# Designing a minibinder for a putative nucleotidyltransferase from Halobacteria

The target is a putative nucleotidyltransferase from Halobacteria, possibly a single domain of it.

Target sequence: MASSVDSTADSVDVDGLRTVLDRENVVFAVLFGSHARGEATDRSDVDIAIQFSPELDAVDRFRCRNRIDATLQAHADGFVDVSDLASLPTGVAYAALRDGTVLTGEETAVESHRSELEAETETDNTDATAFIDRLARGDT

Starting binder: MSLSLEILALIRRVAYYASAGREEEADEAAEELAEEAEREGLSSEEAYEFFYEIYERLKRRYRERRLRRRR

Computed backbone of the complex, before any changes:
């Protein structure tokens, strides 16, 4: 962990990211992907997933996401890639919350949402697995 | 999905201002994009995710141009 944090520290201003993300429309945000795993280079994308307030519609989320994106890039050398957590595939979102680093928001909110995603993943996997199995058997 | 020239021009403006760190101007352009998208019947979650995909590609291109100028 220490060496991973050191390699990220020069290319990513984590405190700056936290300051930008500390907004009323952001319930929580996590850093995920290669930077969270300590596998990033200076050129690696900085992957951030945001859980927006549930009252925002698609338009408001798009506008808020753009405002945040406009200010985040100054805090990282690599391209900052901002994802709306609600738009990620359920498995990707679950992994991001399981393995990611919380940048802002209440830990209990992150844990609660991760549990919701875990339940959805188990349900989706059961249905998807059965469908894929039928396709693999050649049922036409 | 086929996007009008008006939508594409607005996405380009959002990306340009965002890449320059001009938050308020980016949001003003995003508001105009939302108004035009509504007029064209493109208000779905899927439409906005497609807008964002284009936006990110443009923002990356503008950032690359800016980095070259800083040499």
């Amino acid at each position: 962990m220490a060496s991973s944090v050191d390699s990220t520290a020069d290319s990513v201003d984590v405190d700056g990211l936290r300051t930008v993300l500390d907004r009323e429309n952001v319930v929580f945000a996590v850093l995920f992907g290669s930077h969270a795993r300590g596998e990033a280079t200076d050129r690696s994308d900085v992957d951030i997933a945001i859980q927006f307030s549930p009252e925002l519609d698609a338009v408001d989320r798009f506008r808020c996401r753009n405002r945040i994106d406009a200010t985040l890039q100054a805090h990282a050398d690599g391209f900052v890639d901002v994802s709306d957590l609600a738009s990620l595939p359920t498995g990707v979102a679950y992994a991001a919350l399981r393995d990611g680093t919380v940048l802002t928001g209440e830990e209990t909110a992150v844990e609660s949402h991760r549990s919701e995603l875990e339940a959805e993943t188990e349900t989706d996997n059961t249905d998807a697995t059965a469908f894929i199995d039928r396709l693999a058997r050649g049922d036409t | 999905m086929s996007l009008s020239l008006e939508i594409l021009a607005l996405i380009r403006r959002v990306a340009y201002y965002a890449s320059a760190g001009r938050e308020e101007e980016a949001d003003e352009a995003a508001e105009e994009l939302a108004e035009e998208a509504e007029r064209e019947g493109l208000s779905s979650e899927e439409a906005y995710e497609f807008f964002y995909e284009i936006y990110e590609r443009l923002k990356r291109r503008y950032r690359e141009r800016r980095l070259r100028r800083r040499r």

Every structure and outcome here comes from computation, not from measured binding.

## Step 1: Glu49Asn, Glu56Asp, Lys59Gly

In the starting design, the first reference, Glu49 and Lys59 form salt bridges with the target's Arg65 and Asp69, while Glu56 lies near the target's acidic Asp69 and Asp81. What happens when they become Asn, Asp and Gly?

The modelled interaction gets much weaker, with no reliable placement of the binder. Removing both charge pairs probably hurts, and glycine may loosen the helix.

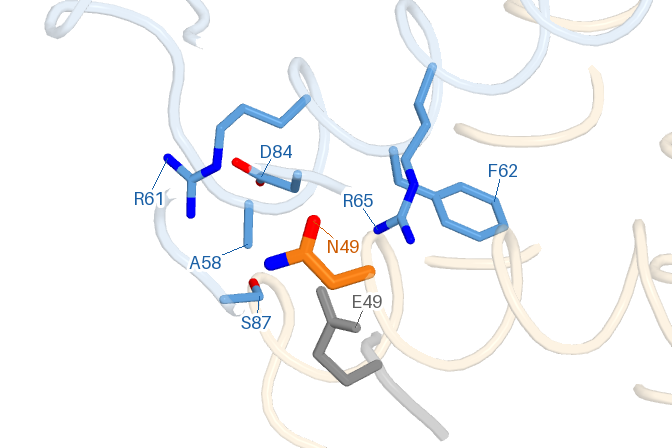
Glu49Asn overlaid on the earlier pose near the target's Arg65 and Ser87, with the old side chain gray, the new one orange and target residues blue. Here and below, any dashes link polar atoms that lie close in one sampled model; the text counts only contacts that most of the models share.

## Step 2: Ser43Ala, Tyr52Trp

Ser43 has no consistent target contact, while Tyr52 rests against the target's Phe62 and Arg65 and hydrogen-bonds to Arg65 and Asp69. How do alanine and tryptophan compare?

Predicted affinity is higher, and this becomes the reference. Ala43 grazes the target's Ala58. Trp52 gives up the hydrogen bonds but covers the target's Phe62, Arg65, Asn66 and Asp69. Its broader ring is the likelier contributor, though neither mutation is tested alone.

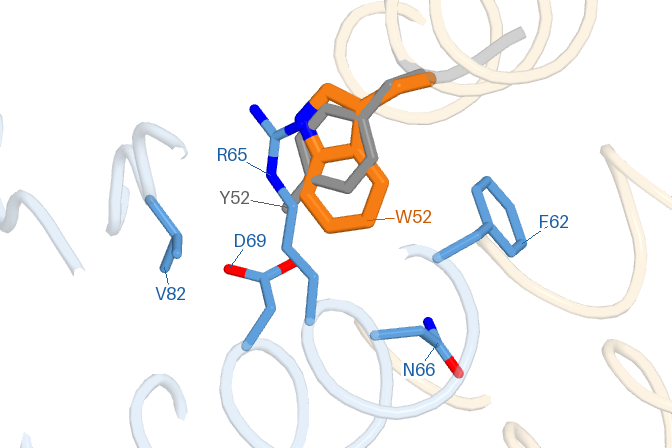
Tyr52Trp with the target's Phe62, Arg65, Asn66 and Asp69.

## Step 3: Ala26Lys, Tyr48Ile

Ala26 brushes the target's Asn66, and Tyr48 lies against its Ala58, Val59 and Phe62. What do lysine and isoleucine do here?

This variant is predicted to bind much worse, and its position is uncertain. Lysine may be repelled by the arginine-rich target helix, or isoleucine's branch near the backbone may fit poorly.

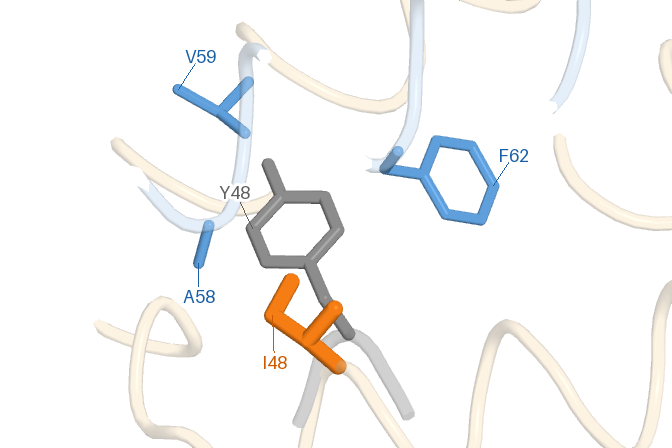
Tyr48Ile overlaid on the earlier pose beside the target's Ala58, Val59 and Phe62.

## Step 4: Phe51Leu

Phe51 sits against the target's Phe62. What follows from exchanging its ring for leucine?

The mutation is predicted to stabilize the complex and is carried forward. Leu51 still meets the target's Phe62, while the binder's Glu23 moves from the target's Arg67 to His75. The smaller hydrophobic side chain may let the helices settle more comfortably.

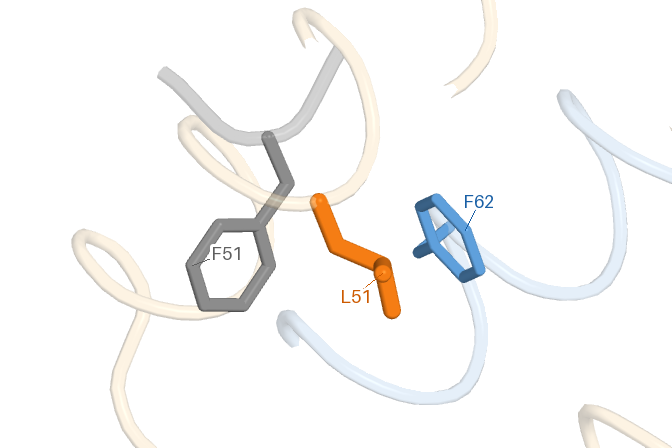
Phe51Leu beside the target's Phe62.

## Step 5: Val14Arg, Ile54Leu

Val14 lightly contacts the target's Asn66 and Ala70, and Ile54 has no regular target partner. How does the binder fare with arginine and leucine?

It is a far poorer predicted binder, without a dependable pose. The contacts do not explain why, and neither mutation can be singled out.

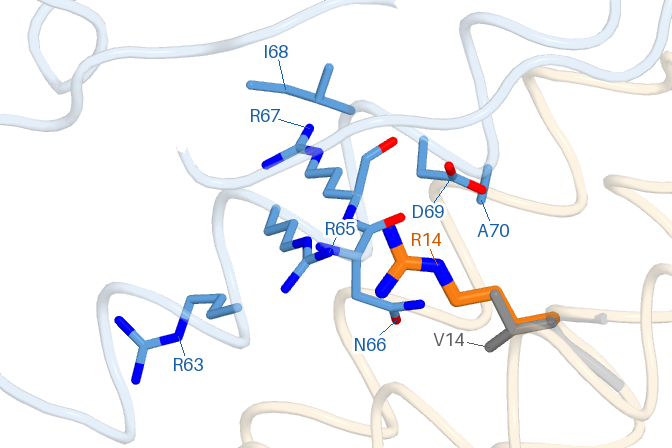
Val14Arg overlaid on the earlier pose near the target's Asn66, Asp69 and Ala70.

## Step 6: Lys59Ala, Arg60Asn

Lys59 and Arg60 pair with the target's Asp69 and Asp45, respectively, and both lean on its Phe79. What is the effect of alanine and asparagine?

Predicted affinity is much lower. The binder shifts, Ala59 loses contact and Asn60 only skims the target's Phe79. Long, positive side chains probably suit this patch because they both reach the acids and cover the ring.

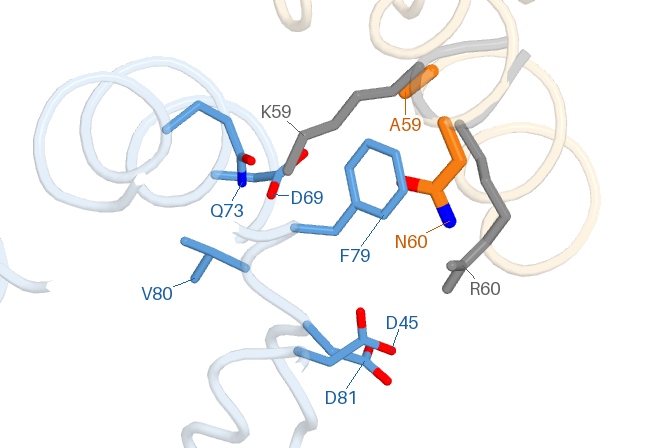
Lys59Ala and Arg60Asn with the target's Asp45, Asp69 and Phe79.

## Step 7: Glu23Asp, Trp52Glu, Arg63Ile

Glu23 hydrogen-bonds to the target's His75, Trp52 covers the patch around its Phe62, and the binder's Arg63 bonds to the backbone of the target's Asp77. What do these three mutations do?

They are predicted to destabilize the complex greatly. The pose changes and both hydrogen bonds vanish. Glu52 gains a salt bridge to the target's Arg65 but no longer covers Asn66 or Asp69. Losing the large ring is a plausible cause, though not an isolated one.

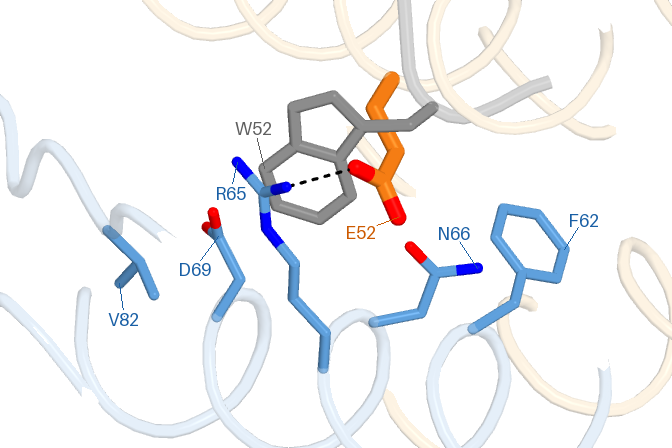
Trp52Glu with the target's Phe62, Arg65, Asn66 and Asp69.

## Step 8: Asp27Gln, Ala34Glu, Ala43Val

Asp27 forms a salt bridge with the target's Arg67, Ala34 rests on the target's Arg63, and Ala43 grazes its Ala58. How do glutamine, glutamate and valine compare?

The modelled interaction gets far weaker. Gln27 loses its bridge, Glu34 gains one to the target's Arg63, and Val43 loses contact. That trade does not explain so large a drop, but bulk at position 34 might disturb close packing.

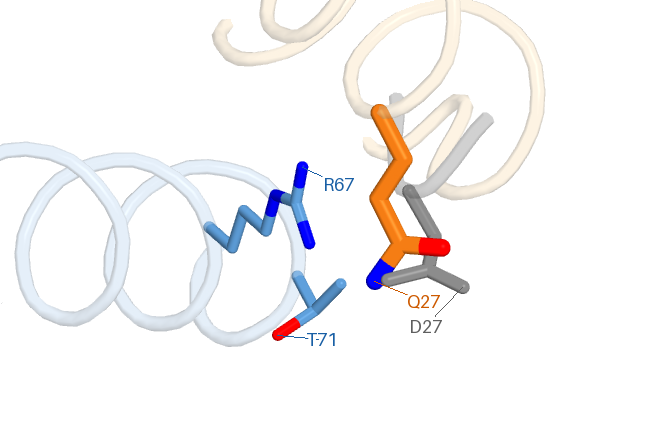
Asp27Gln near the target's Arg67 and Thr71.

## Step 9: Gly21Ile

Gly21, in a binder loop, just reaches the target's Ala74. What does isoleucine do there?

The variant is predicted to bind far worse, and no trustworthy pose emerges. The turn may need backbone angles that glycine adopts easily and isoleucine resists.

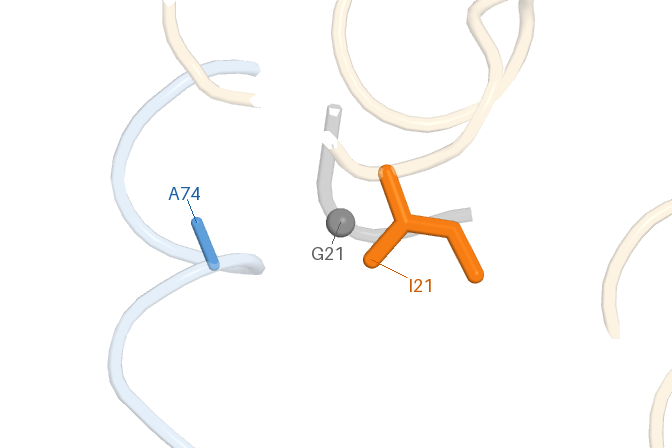
Gly21Ile overlaid on the earlier pose near the target's Ala74.

## Step 10: Val14Arg, Tyr48Leu, Glu56Ser

Val14 brushes the target's Asn66 and Ala70, Tyr48 covers its Ala58, Val59 and Phe62, and Glu56 lies on its Phe79 near Asp81. What comes of arginine, leucine and serine?

The modelled interaction gets stronger, giving a new reference. Arg14 hydrogen-bonds to the target's Asn66 and pairs with Asp69. Leu48 keeps the hydrophobic contacts, and Ser56 removes a likely repulsion from the target's Asp81. Any of these may help. Arg14 also appears in step 5, so that loss probably reflects Ile54Leu or the different surroundings.

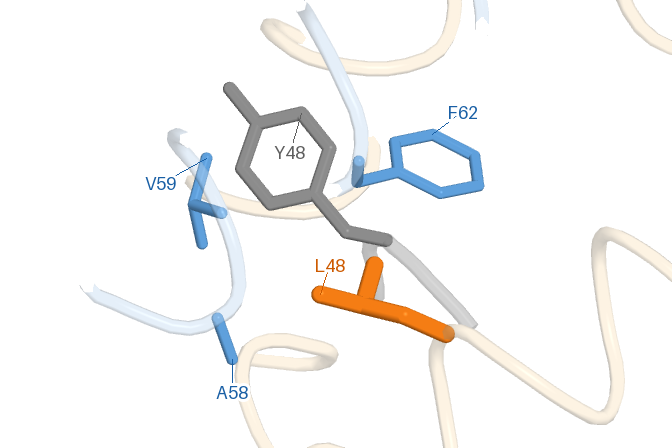
Tyr48Leu against the target's Ala58, Val59 and Phe62.

## Step 11: Leu48Arg

Leu48 nestles against the target's Ala58, Val59 and Phe62. How does arginine behave in its place?

Predicted affinity is far lower, and the binder cannot be placed with confidence. This nonpolar patch accommodates tyrosine and leucine, but burying a positive charge here is probably costly.

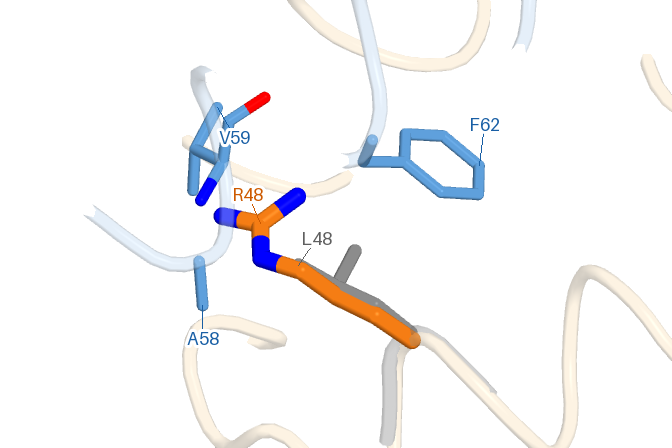
Leu48Arg overlaid on the earlier pose beside the target's Ala58, Val59 and Phe62.

## Step 12: Asp27Asn, Glu35Asp

Asp27 pairs with the target's Arg67, while Glu35 makes only glancing contact with the target's Arg63. What changes with asparagine and aspartate?

Predicted affinity is about the same, and the reference stays. Asn27 loses its salt bridge while Asp35 gains one to the target's Arg63. The effects may cancel, or neither bridge may matter much.

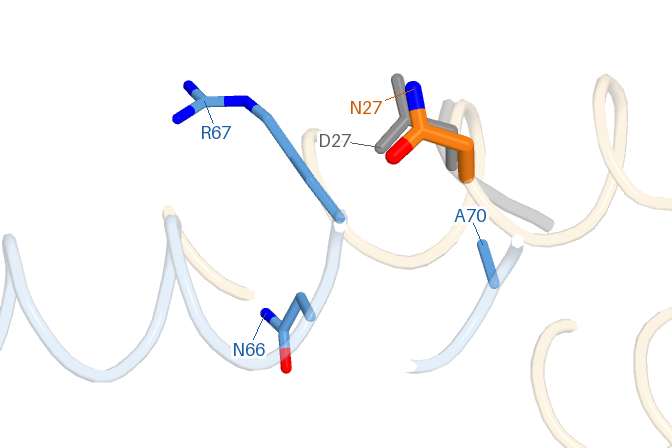
Asp27Asn near the target's Asn66, Arg67 and Ala70.

## Step 13: Tyr55Arg

Tyr55 lies against the target's Asp69 and hydrogen-bonds to it. How does arginine compare?

The result is a poorer predicted binder, although Arg55 forms a salt bridge with the target's Asp69. The binder's Arg14 and Lys59 already pair with that acid, so another positive charge may add less than the ring's packing provides.

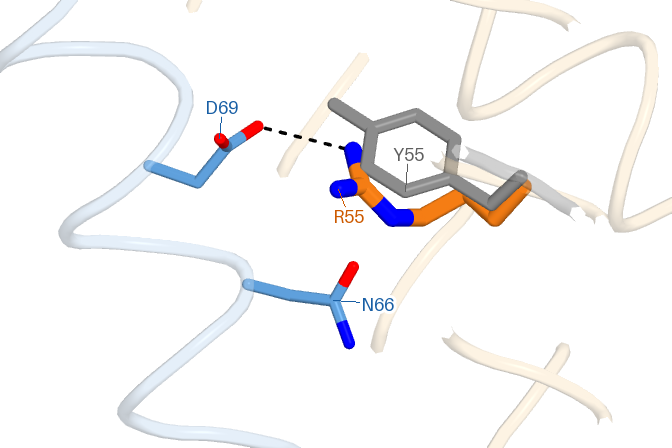
Tyr55Arg with the target's Asn66 and Asp69.

## Step 14: Glu23Asp, Glu35Gln, Glu38Ser

Glu23 skims the target's Ala70, Thr71 and Ala74. Glu35 brushes the target's Arg63, while Glu38 pairs with that arginine and touches the target's Val59. What do aspartate, glutamine and serine do?

The modelled interaction is essentially unchanged, so the mutations are not kept. All three new residues make only light contacts, and position 38 loses its bridge. These positions appear peripheral.

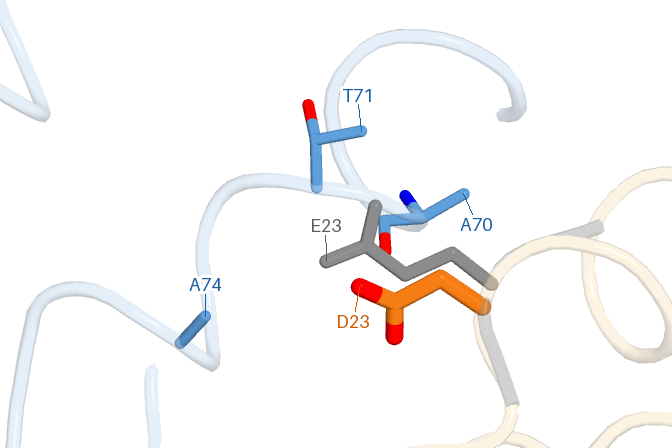
Glu23Asp near the target's Ala70, Thr71 and Ala74.

## Step 15: Glu38Tyr

Glu38 contacts the target's Val59 and forms a salt bridge with the target's Arg63. What difference does tyrosine make?

The variant is predicted to bind about as well, and the reference is retained. Tyr38 loses the bridge and only grazes the target's Val59. As with serine, the bridge seems dispensable, perhaps because the binder's Glu31 also pairs with that arginine.

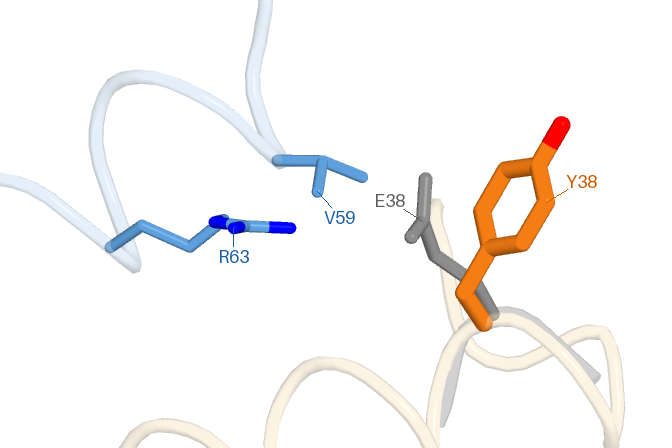
Glu38Tyr near the target's Val59 and Arg63.

## Step 16: Leu33Glu

Leu33 presses against the target's Phe62. What happens with glutamate?

The mutation is predicted to destabilize the complex severely. The binder shifts, Glu33 makes no lasting target contact, and Arg14 loses its bridge to the target's Asp69. A charge probably disrupts the hydrophobic cluster around the target's Phe62.

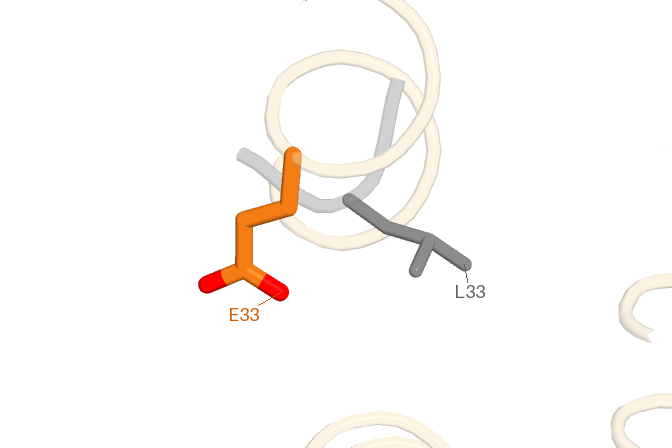
Leu33Glu with the old binder overlaid on the new pose and no target residue close enough to draw.

## What the predictions favor

The best design comes from step 10 and is predicted to bind far better than the start. It carries Val14Arg, Ser43Ala, Tyr48Leu, Phe51Leu, Tyr52Trp and Glu56Ser.

Final binder: MSLSLEILALIRRRAYYASAGREEEADEAAEELAEEAEREGLASEEALEFLWEIYSRLKRRYRERRLRRRR

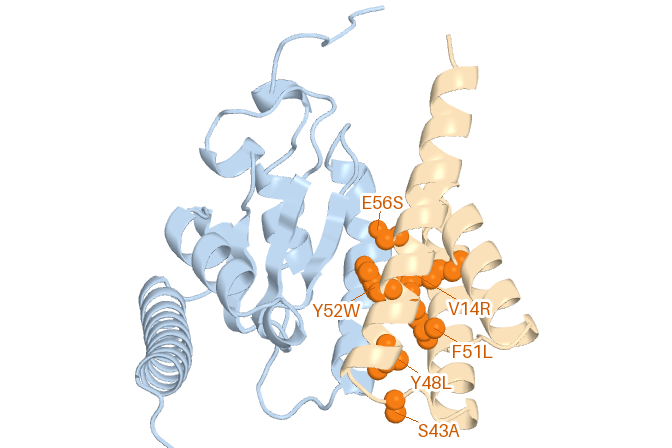
The final complex, with the target pale blue, the binder pale orange and side chains that differ from the start as orange spheres.

The predictions favor hydrophobic side chains around the target's Phe62, with leucine at binder positions 33, 48 and 51 and tryptophan at 52. Around this cluster, the binder's Arg14, Lys59 and Arg60 meet the target's Asp69 and Asp45, Glu49 meets its Arg65, and neutral Ser56 sits near its Asp81. These polar choices and Trp52 are tested only alongside other mutations, so their individual value is less certain.

Binder positions 23, 35 and 38 appear tolerant. The predictions argue against a charge at 33 or 48, a bulky replacement for Gly21, shortening Lys59 and Arg60 together, and trading the ring of Tyr55 for another salt bridge.